# Side-chain swaps in a minibinder against a bacterial PIN domain-containing protein

The site on this PIN domain-containing protein from Pseudomonadota posed a problem of mixed chemistry. Nonpolar side chains from its helices and loops lay beside acidic and basic groups and accessible backbone carbonyls. A binder had to cover the greasy surface while leaving the polar groups either paired or in water. All structures and binding effects described here were inferred by computation, not observed.

Target sequence: MQNYPNIKLLLDTHVFLWLMNGENELSIKAKEILEQSLIDGSVAISAISLWEISMLHARERILLNQPCLTWIKRSLEAPGITLYPLTPEVTVESTSLPGGFHGDPADRIIVATARVLGIPLITRDQKILDYGKDNYLHCIKA

Starting binder, 73 residues: SQLERYLAKLGPRTRRLFLKFLAKKEAEMPNDVKEDDTPEEKRRKEDRRVVDIGLEFRQKLLNSPGGPKKFDQ

Computed backbone of the complex, before any changes:
């Protein structure tokens, strides 16, 4: 009863937002990797990214042209993207990350998701990129 | 195929809108499949086309004129 095809790439929340808004923010290399993974149907976002989007909207850090729930549901219909849940494995990993990662809870969950799945994470968050330099996960600089 | 996967994600009204959008885009853009492409190359080009058109459709639905300001980075 496997509901998750071969996921090969995880997006940080800001990368997902850039993709949905059609923003040209990604480096050429990151864009190429993302496009290839979208074509393969192998891109995921974490369920915690939806919570982050809702919080950004509630705190007026982003504006949406439709109700937040509608926007989120429609964004998840994008081709090539799978929503990955907060599993027991990710939950436990997020509270026991090696090397002293000091990110907020959402960052910890996203990092833990990439670690549990053994897949790269596309991000521009410098704390996460630094963690990747210490070989705790494979990061792709957005 | 990515077309079948994408259509399965959509509700009936959105599916109808997407199919109209797809027909319009296909009339405007030549298919880049070459006669000497292998079956795998043909499938990949077709999947890329569906993903590109599907993303454009999604972005237009999310970013209508007079819509939200850019999100905080």
């Amino acid at each position: 009863m496997q509901n998750y095809p071969n996921i090969k790439l995880l997006l940080d929340t800001h990368v997902f937002l850039w993709l949905m808004n059609g923003e040209n923010e990604l480096s050429i290399k990151a864009k190429e990797i993302l496009e290839q993974s979208l074509i393969d149907g192998s891109v995921a976002i974490s369920a915690i990214s939806l919570w982050e989007i809702s919080m950004l909207h509630a705190r007026e850090r982003i504006l949406l042209n439709q109700p937040c729930l509608t926007w989120i549901k429609r964004s998840l219909e994008a081709p090539g993207i799978t929503l990955y849940p907060l599993t027991p494995e990710v939950t436990v990993e997020s509270t026991s990350l090696p090397g002293g990662f000091h990110g907020d809870p959402a960052d910890r969950i996203i990092v833990a998701t990439a670690r549990v799945l053994g897949i790269p994470l596309i991000t521009r968050d410098q704390k996460i990129l630094d963690y990747g330099k210490d070989n705790y996960l494979h990061c792709i600089k957005a | 195929s990515q077309l079948e996967r994408y259509l399965a994600k959509l509700g009936p009204r959105t599916r109808r809108l997407f199919l109209k959008f797809l027909a319009k885009k296909e009339a405007e853009m030549p298919n880049d499949v070459k006669e000497d492409d292998t079956p795998e190359e043909k499938r990949r080009k077709e999947d890329r086309r569906v993903v590109d058109i599907g993303l454009e459709f999604r972005q237009k639905l999310l970013n209508s004129p007079g819509g939200p300001k850019k999100f905080d980075q």

The starting binder met the target mainly through its first and third helices. Helix 1 lay against the target stretch from Leu76 to Ile81, while helix 3 ran from target Ile39 and Asp40, past Leu19, to Trp71. Each trial applied its swaps to the template, meaning the best design up to that point, and was compared with it. All swaps refer to binder residues.

## Trial 1: p.Arg5Glu

Arg5, in binder helix 1, only grazed target Asp40. Predicted binding of the p.Arg5Glu variant paralleled that of the template, which was retained. Glu5 made no lasting contact, so the position was probably too peripheral for a charge reversal to matter.

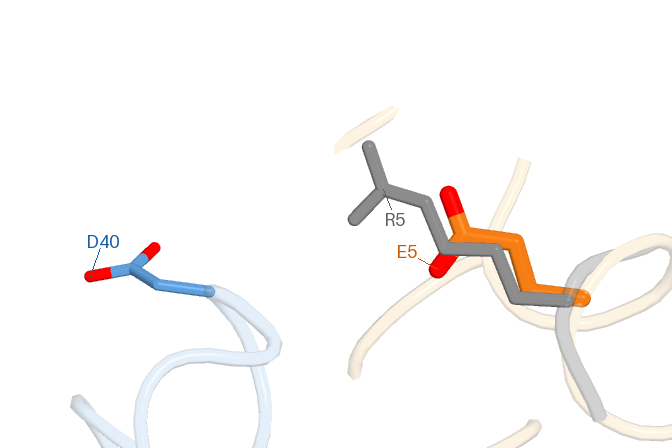
The p.Arg5Glu swap near target Asp40, with the old side chain in gray, the new one in orange and the target in blue. These views use one predicted model apiece and draw its polar contacts as dashes; the description keeps to bonds found in a majority of the models.

## Trial 2: p.Leu55Val

Leu55, in binder helix 3, rested against target Leu19 and Pro79. The p.Leu55Val variant was predicted to lose affinity and was dropped. It could not be placed reliably on the target. Valine is shorter than leucine and may have failed to span these nonpolar neighbors.

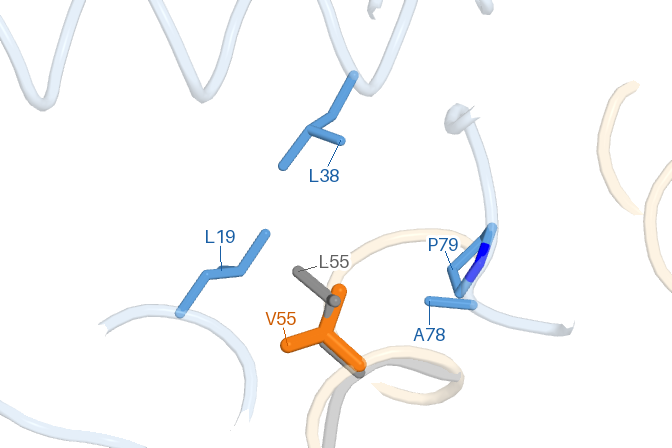
The p.Leu55Val swap with target Leu19, Leu38, Ala78 and Pro79.

## Trial 3: p.Tyr6Phe and p.Val51Phe

Binder Tyr6 (helix 1) lay on target Ala78 and Pro79, and binder Val51 (helix 3) on target Leu38. The double variant was expected to bind far less avidly than the template and was discarded. No dependable binding arrangement emerged. One swap removed a hydroxyl and the other put a ring in place of a compact side chain, but their effects could not be separated.

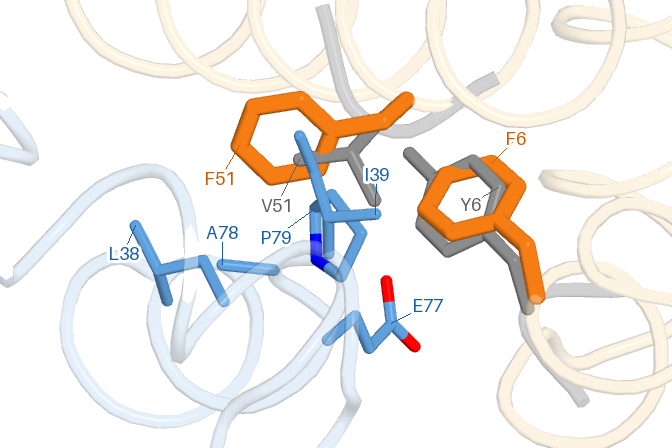
The p.Tyr6Phe and p.Val51Phe swaps with target Leu38, Ile39, Glu77, Ala78 and Pro79.

## Trial 4: p.Leu62Met and p.Lys69Trp

Leu62, in binder helix 3, nestled among target Met20, Trp71, Arg74 and Ser75, and its backbone hydrogen-bonded to target Asn65. Binder Lys69, in a loop, had no persistent partner. The variant underperformed the template in predicted binding and was set aside. Its position on the target was uncertain. Methionine may have fitted less well than leucine, although the tryptophan could also have been responsible.

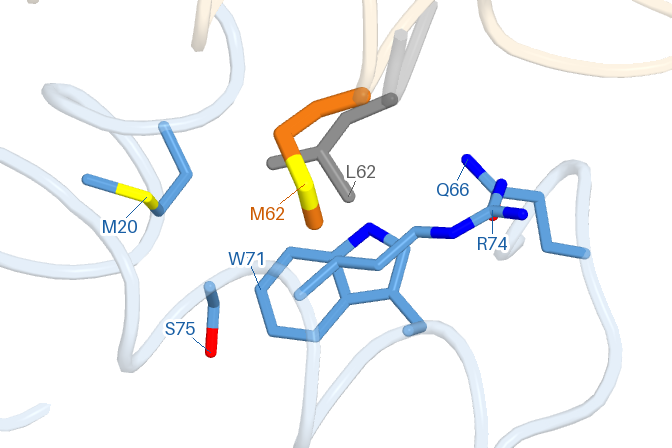
The p.Leu62Met swap with target Met20, Gln66, Trp71, Arg74 and Ser75.

## Trial 5: p.Gln59Arg and p.Leu61Met

In binder helix 3, Gln59 hydrogen-bonded to the backbone of target Leu19 and lay against Gly22, while the backbone of Leu61 bonded to target Gln66. The variant was predicted to gain affinity and became the template.

Arg59 preserved the glutamine's contacts, and the Met61 backbone now bonded to target Arg74 as well as Gln66. Arginine is a good donor to backbone carbonyls, and the added bond may have steadied this end of the helix. Neither swap could be credited individually.

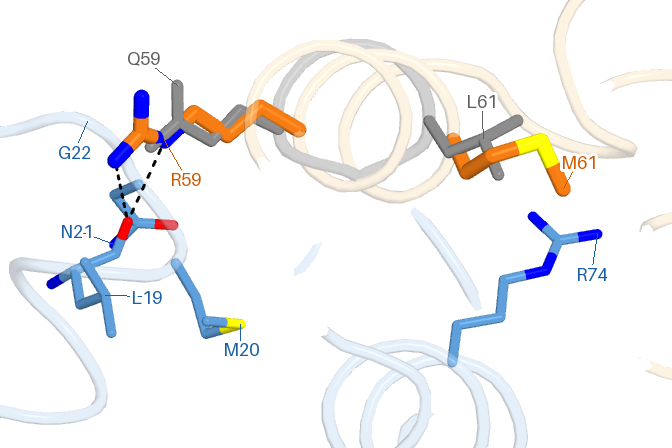
The p.Gln59Arg and p.Leu61Met swaps with target Leu19, Met20, Asn21, Gly22 and Arg74.

## Trial 6: p.Pro65Ser

Pro65, in a binder loop, brushed target Asn65. The p.Pro65Ser variant was expected to bind about as well as the template and was not adopted. Serine made the same marginal contact, suggesting that proline's rigidity contributed little here.

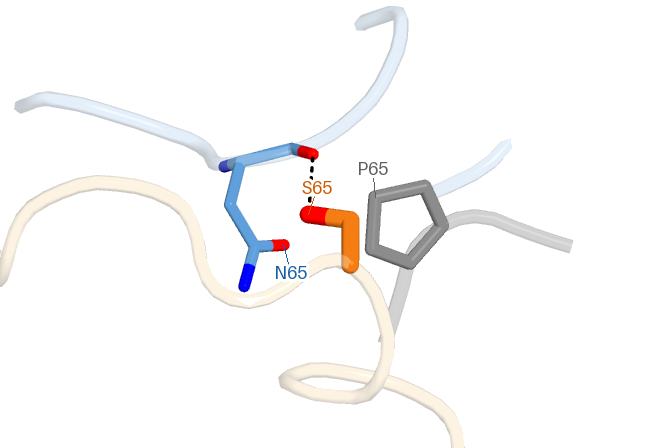
The p.Pro65Ser swap beside target Asn65.

## Trial 7: p.Val51Arg and p.Arg59Lys

In binder helix 3, Val51 touched target Leu38, while Arg59 bonded to the target Leu19 backbone and covered Gly22. In predicted binding the variant fell far short of the template, and it was rejected. No credible complex was obtained. A long, charged residue beside a leucine was a plausible cause, but lysine might also have reproduced arginine's hydrogen bonding poorly.

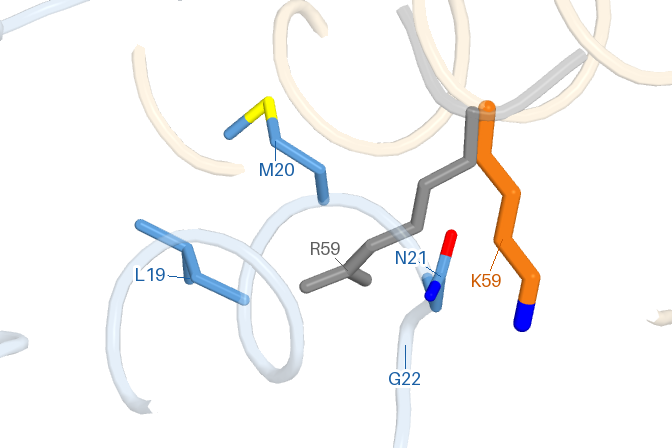
The p.Arg59Lys swap, with the variant laid onto the earlier design's pose, near target Leu19, Met20, Asn21 and Gly22.

## Trial 8: p.Arg48Lys

Arg48, in binder helix 3, leaned on target Ile39. The p.Arg48Lys variant was predicted to keep the template's affinity, and the template stood. Lys48 leaned on the same residue, probably because the contact needed only the aliphatic stem that both side chains possess.

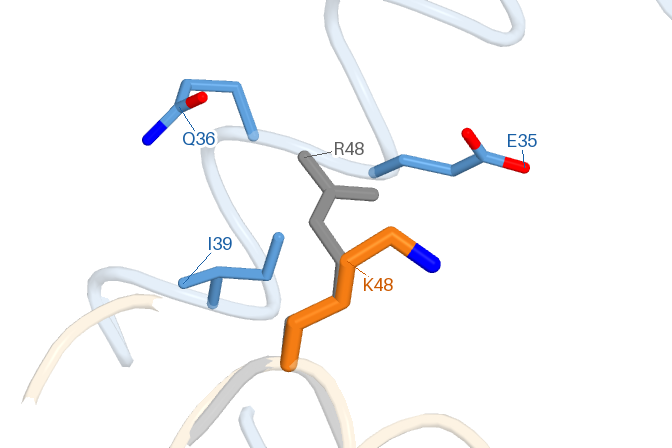
The p.Arg48Lys swap with target Glu35, Gln36 and Ile39.

## Trial 9: p.Val51Trp

Val51 provided binder helix 3 with its contact to target Leu38. The p.Val51Trp variant was modelled as binding much less avidly than the template and was dropped. It had no well-defined position on the target. Tryptophan is also hydrophobic, so the likely problem was a mismatch of size and shape.

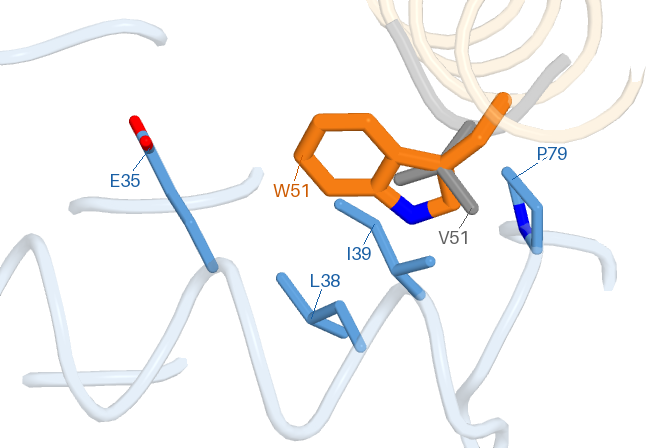
The p.Val51Trp swap with target Glu35, Leu38, Ile39 and Pro79.

## Trial 10: p.Lys9Arg and p.Leu62His

Lys9, in binder helix 1, hydrogen-bonded to the backbone of target Leu76, Ala78 and Ile81 and lay along Glu77. Binder Leu62 sat among target Met20, Trp71, Arg74 and Ser75, its backbone now bonded to Gln66. The variant underperformed the template by a wide margin in predicted binding and was discarded.

Its placement was unresolved. A flat guanidinium may not have fitted the carbonyl cluster that held lysine's compact ammonium group, and histidine brought polarity to a largely nonpolar contact. Either could have caused the loss.

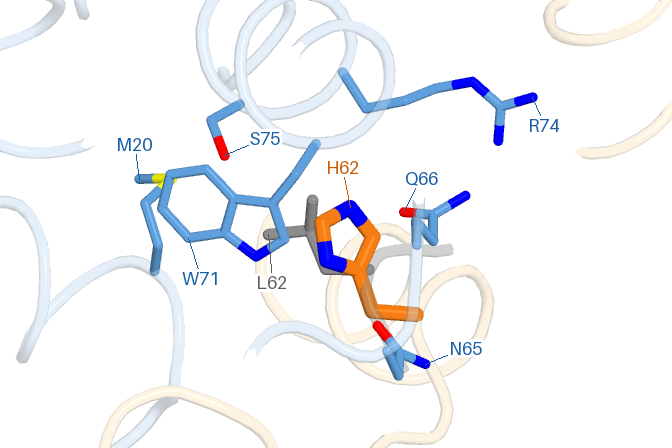
The p.Leu62His swap with target Met20, Asn65, Gln66, Trp71, Arg74 and Ser75.

## Trial 11: p.Val51Ala

This swap shortened binder Val51, the helix 3 neighbor of target Leu38. The p.Val51Ala variant was predicted to suffer a large loss of affinity and was not kept. It too lacked a trustworthy bound arrangement. Since alanine and tryptophan both fared badly on their own, the position appeared to need a side chain close to valine in size and shape.

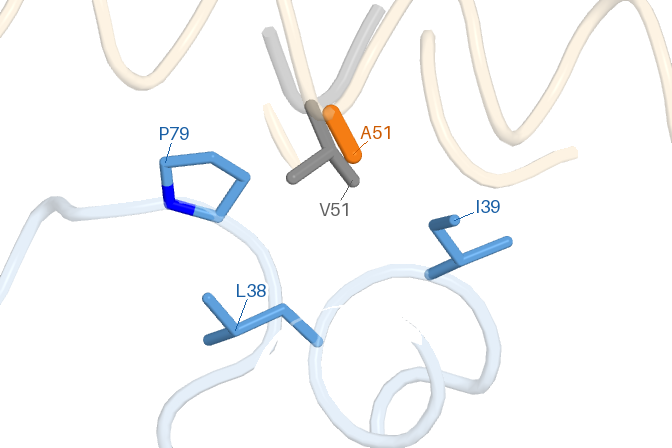
The p.Val51Ala swap with target Leu38, Ile39 and Pro79.

## Trial 12: p.Gly54Ile

Gly54, in binder helix 3, made only glancing contact with target Pro79. The p.Gly54Ile variant was expected to bind far less avidly than the template and was rejected. The binder could not be positioned with any certainty. Glycine probably allowed a close approach that a branched side chain obstructed.

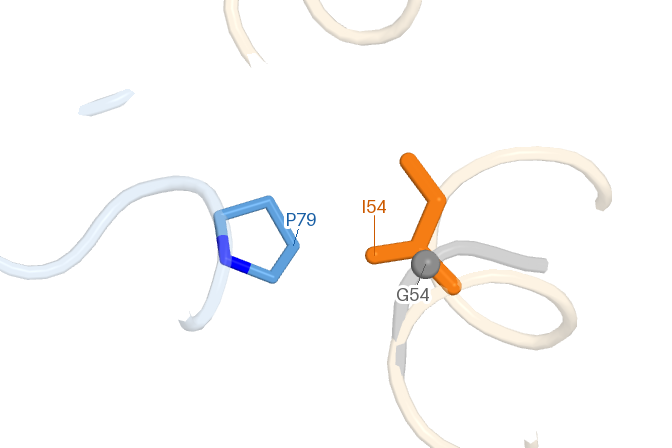
The p.Gly54Ile swap beside target Pro79.

## Trial 13: p.Leu10Met

Leu10, in the loop after binder helix 1, rested on target Glu77. Computed binding of the p.Leu10Met variant matched that of the template, which remained in place. Met10 held no consistent contact, but binder Tyr6 now touched Glu77, which may have compensated.

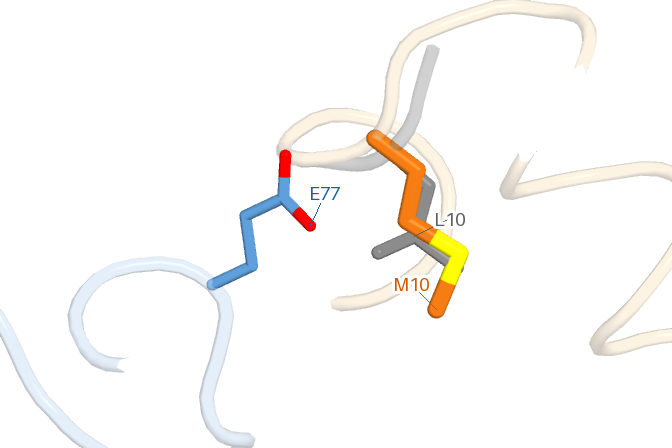
The p.Leu10Met swap beside target Glu77.

## Trial 14: p.Arg59Ala

Arg59, in binder helix 3, hydrogen-bonded to the target Leu19 backbone and lay over Gly22. The p.Arg59Ala variant was predicted to lose affinity and was dropped. Ala59 only skimmed target Met20, Asn21 and Gly22, while binder Arg58 picked up a contact with target Arg74. Removing the hydrogen-bond donor and its reach likely accounted for the loss, though this did not show whether arginine surpassed the original glutamine.

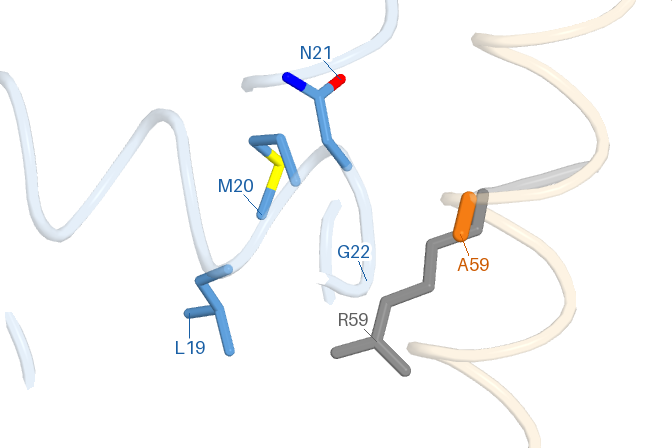
The p.Arg59Ala swap with target Leu19, Met20, Asn21 and Gly22.

## Trial 15: p.Arg58Thr

Arg58, in binder helix 3, formed a salt bridge with target Glu77, hydrogen-bonded to the target Arg74 backbone and lay against Glu77 and Ala78. The p.Arg58Thr variant was predicted to bind far more avidly than the template and replaced it.

Thr58 touched only target Ala78, so the contacts alone did not explain the gain. A compact side chain may have let the helix settle better, or avoided the cost of immobilizing a long cation near target Arg74. The salt bridge was evidently dispensable in the model.

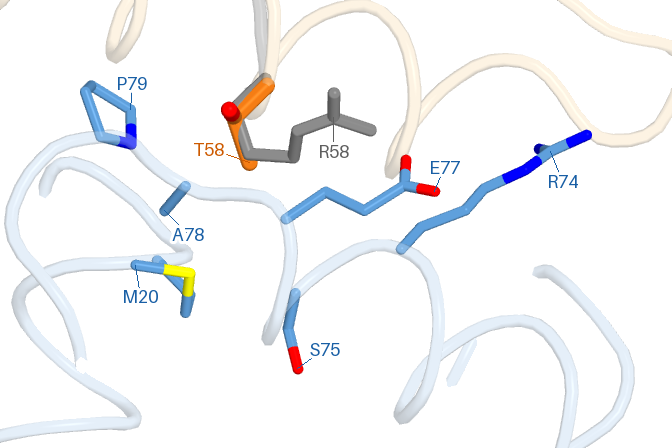
The p.Arg58Thr swap with target Met20, Arg74, Ser75, Glu77, Ala78 and Pro79.

## Trial 16: p.Gln2Met and p.Pro12Gly

In the new template, binder Gln2 (helix 1) lay on target Ile39, and binder Pro12 (helix 2) had no regular partner. The variant paralleled the template in predicted binding and was not carried forward. Met2 kept the Ile39 contact and Gly12 remained uninvolved, suggesting that both positions were tolerant.

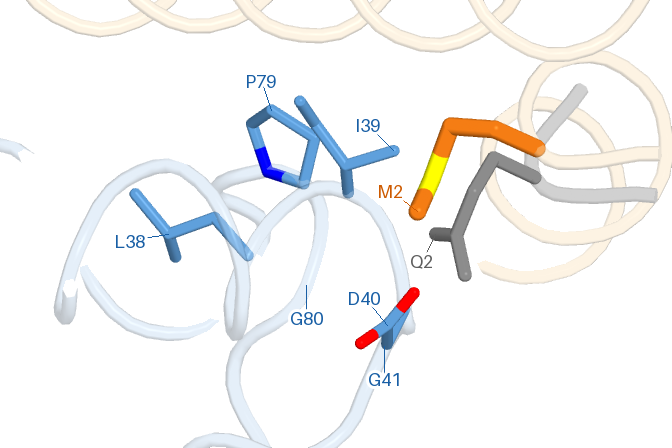
The p.Gln2Met swap with target Leu38, Ile39, Asp40, Gly41, Pro79 and Gly80.

## Trial 17: p.Gly66Lys

Gly66, in a binder loop, had no sustained contact with the target. The p.Gly66Lys variant was expected to keep the template's affinity, and the template was unchanged. Lys66 scarcely reached target Arg74 and probably stayed solvated enough for the like charges to matter little.

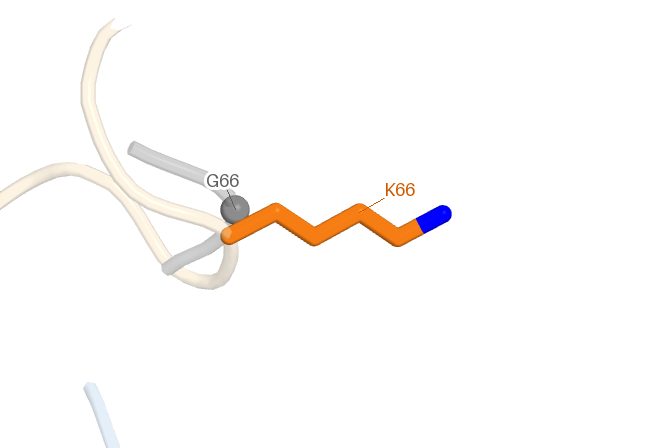
The p.Gly66Lys swap, with no target residue close enough to be drawn.

## Trial 18: p.Gln2Met and p.Glu46Arg

Binder Gln2 touched target Ile39, whereas Glu46, in binder helix 3, made no stable target contact. The variant was predicted to bind about as well as the template and was not adopted. Met2 again rested on Ile39, and Arg46 found no partner. The charge reversal presumably lay too far outside the interface to have an effect.

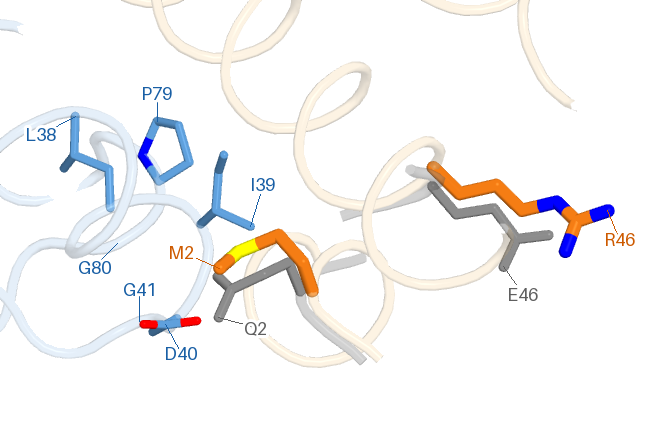
The p.Gln2Met and p.Glu46Arg swaps, shown with target Leu38, Ile39, Asp40, Gly41, Pro79 and Gly80.

## Trial 19: p.Thr58Phe and p.Leu62Ile

In binder helix 3, Thr58 touched target Ala78, and Leu62 sat among target Met20, Trp71, Arg74 and Ser75 with its backbone bonded to Gln66. Predicted binding of the variant fell far below that of the template, which was retained.

Phe58 spread over target Met20, Arg74, Ser75, Glu77 and Ala78, while Ile62 kept leucine's partners except Met20. Binder Tyr6 lost target Ala78, and the Met61 backbone lost its bond to target Arg74. The ring may have displaced its neighbors despite its broader contact, although isoleucine's different branching could also have contributed.

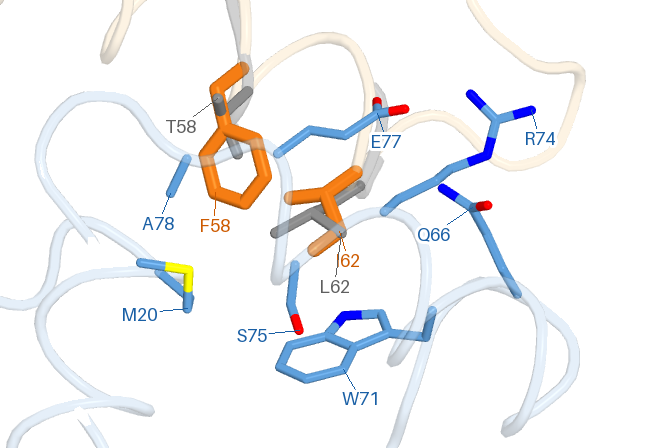
The p.Thr58Phe and p.Leu62Ile swaps with target Met20, Gln66, Trp71, Arg74, Ser75, Glu77 and Ala78.

## The resulting design

The best design came from trial 15 and carried p.Arg58Thr, p.Gln59Arg and p.Leu61Met. It was predicted to bind far better than the starting design, and its interface was modelled with confidence.

Final binder sequence: SQLERYLAKLGPRTRRLFLKFLAKKEAEMPNDVKEDDTPEEKRRKEDRRVVDIGLEFTRKMLNSPGGPKKFDQ

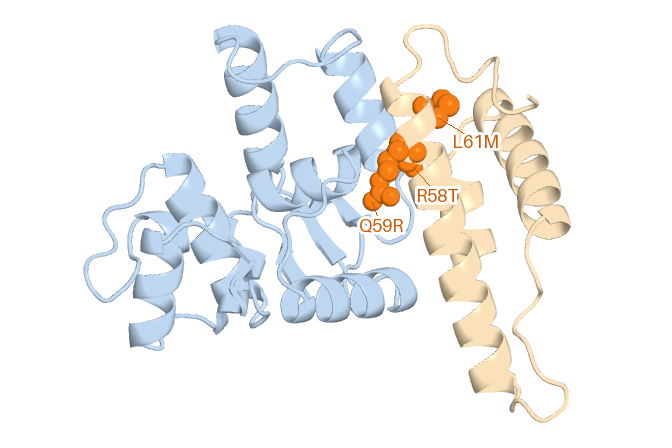
The whole final complex, with the target in pale blue, the binder in pale orange and the side chains that differ from the start as orange spheres.

## What the target wants from a binder

The predictions favored a closely fitted, largely nonpolar face on binder helix 3. This meant valine at 51 against target Leu38 and Ile39, glycine at 54 beside Pro79, leucine at 55 across Leu19 and Pro79, and compact threonine at 58 on Ala78. Leucine at 62, among target Met20, Trp71, Arg74 and Ser75, also appeared worth keeping, although it was only ever changed alongside another residue.

Around that face, the favored design hydrogen-bonded to the target backbone, through binder Arg59 to Leu19 and binder Lys9 to Leu76, Ala78 and Ile81. The binder's Met61 backbone bonded to target Gln66 and Arg74, and its Tyr6 covered target Ala78 and Pro79. The contributions of Tyr6, Lys9 and Met61 were never isolated. Binder Arg44, paired with target Asp40 and Gln36, and binder Asn63, bonded to target Asn65, went untested. Binder positions 2, 5, 10, 12, 46, 48, 65 and 66 tolerated the swaps tried, without predicted benefit.

The predictions argued against making position 51 much larger or smaller, adding bulk at 54, and shortening 55 or 59. They also disfavored arginine at 58, despite its salt bridge, and the pairing of phenylalanine at 58 with isoleucine at 62. At this site, a good fit appeared to matter more than an extensive set of contacts.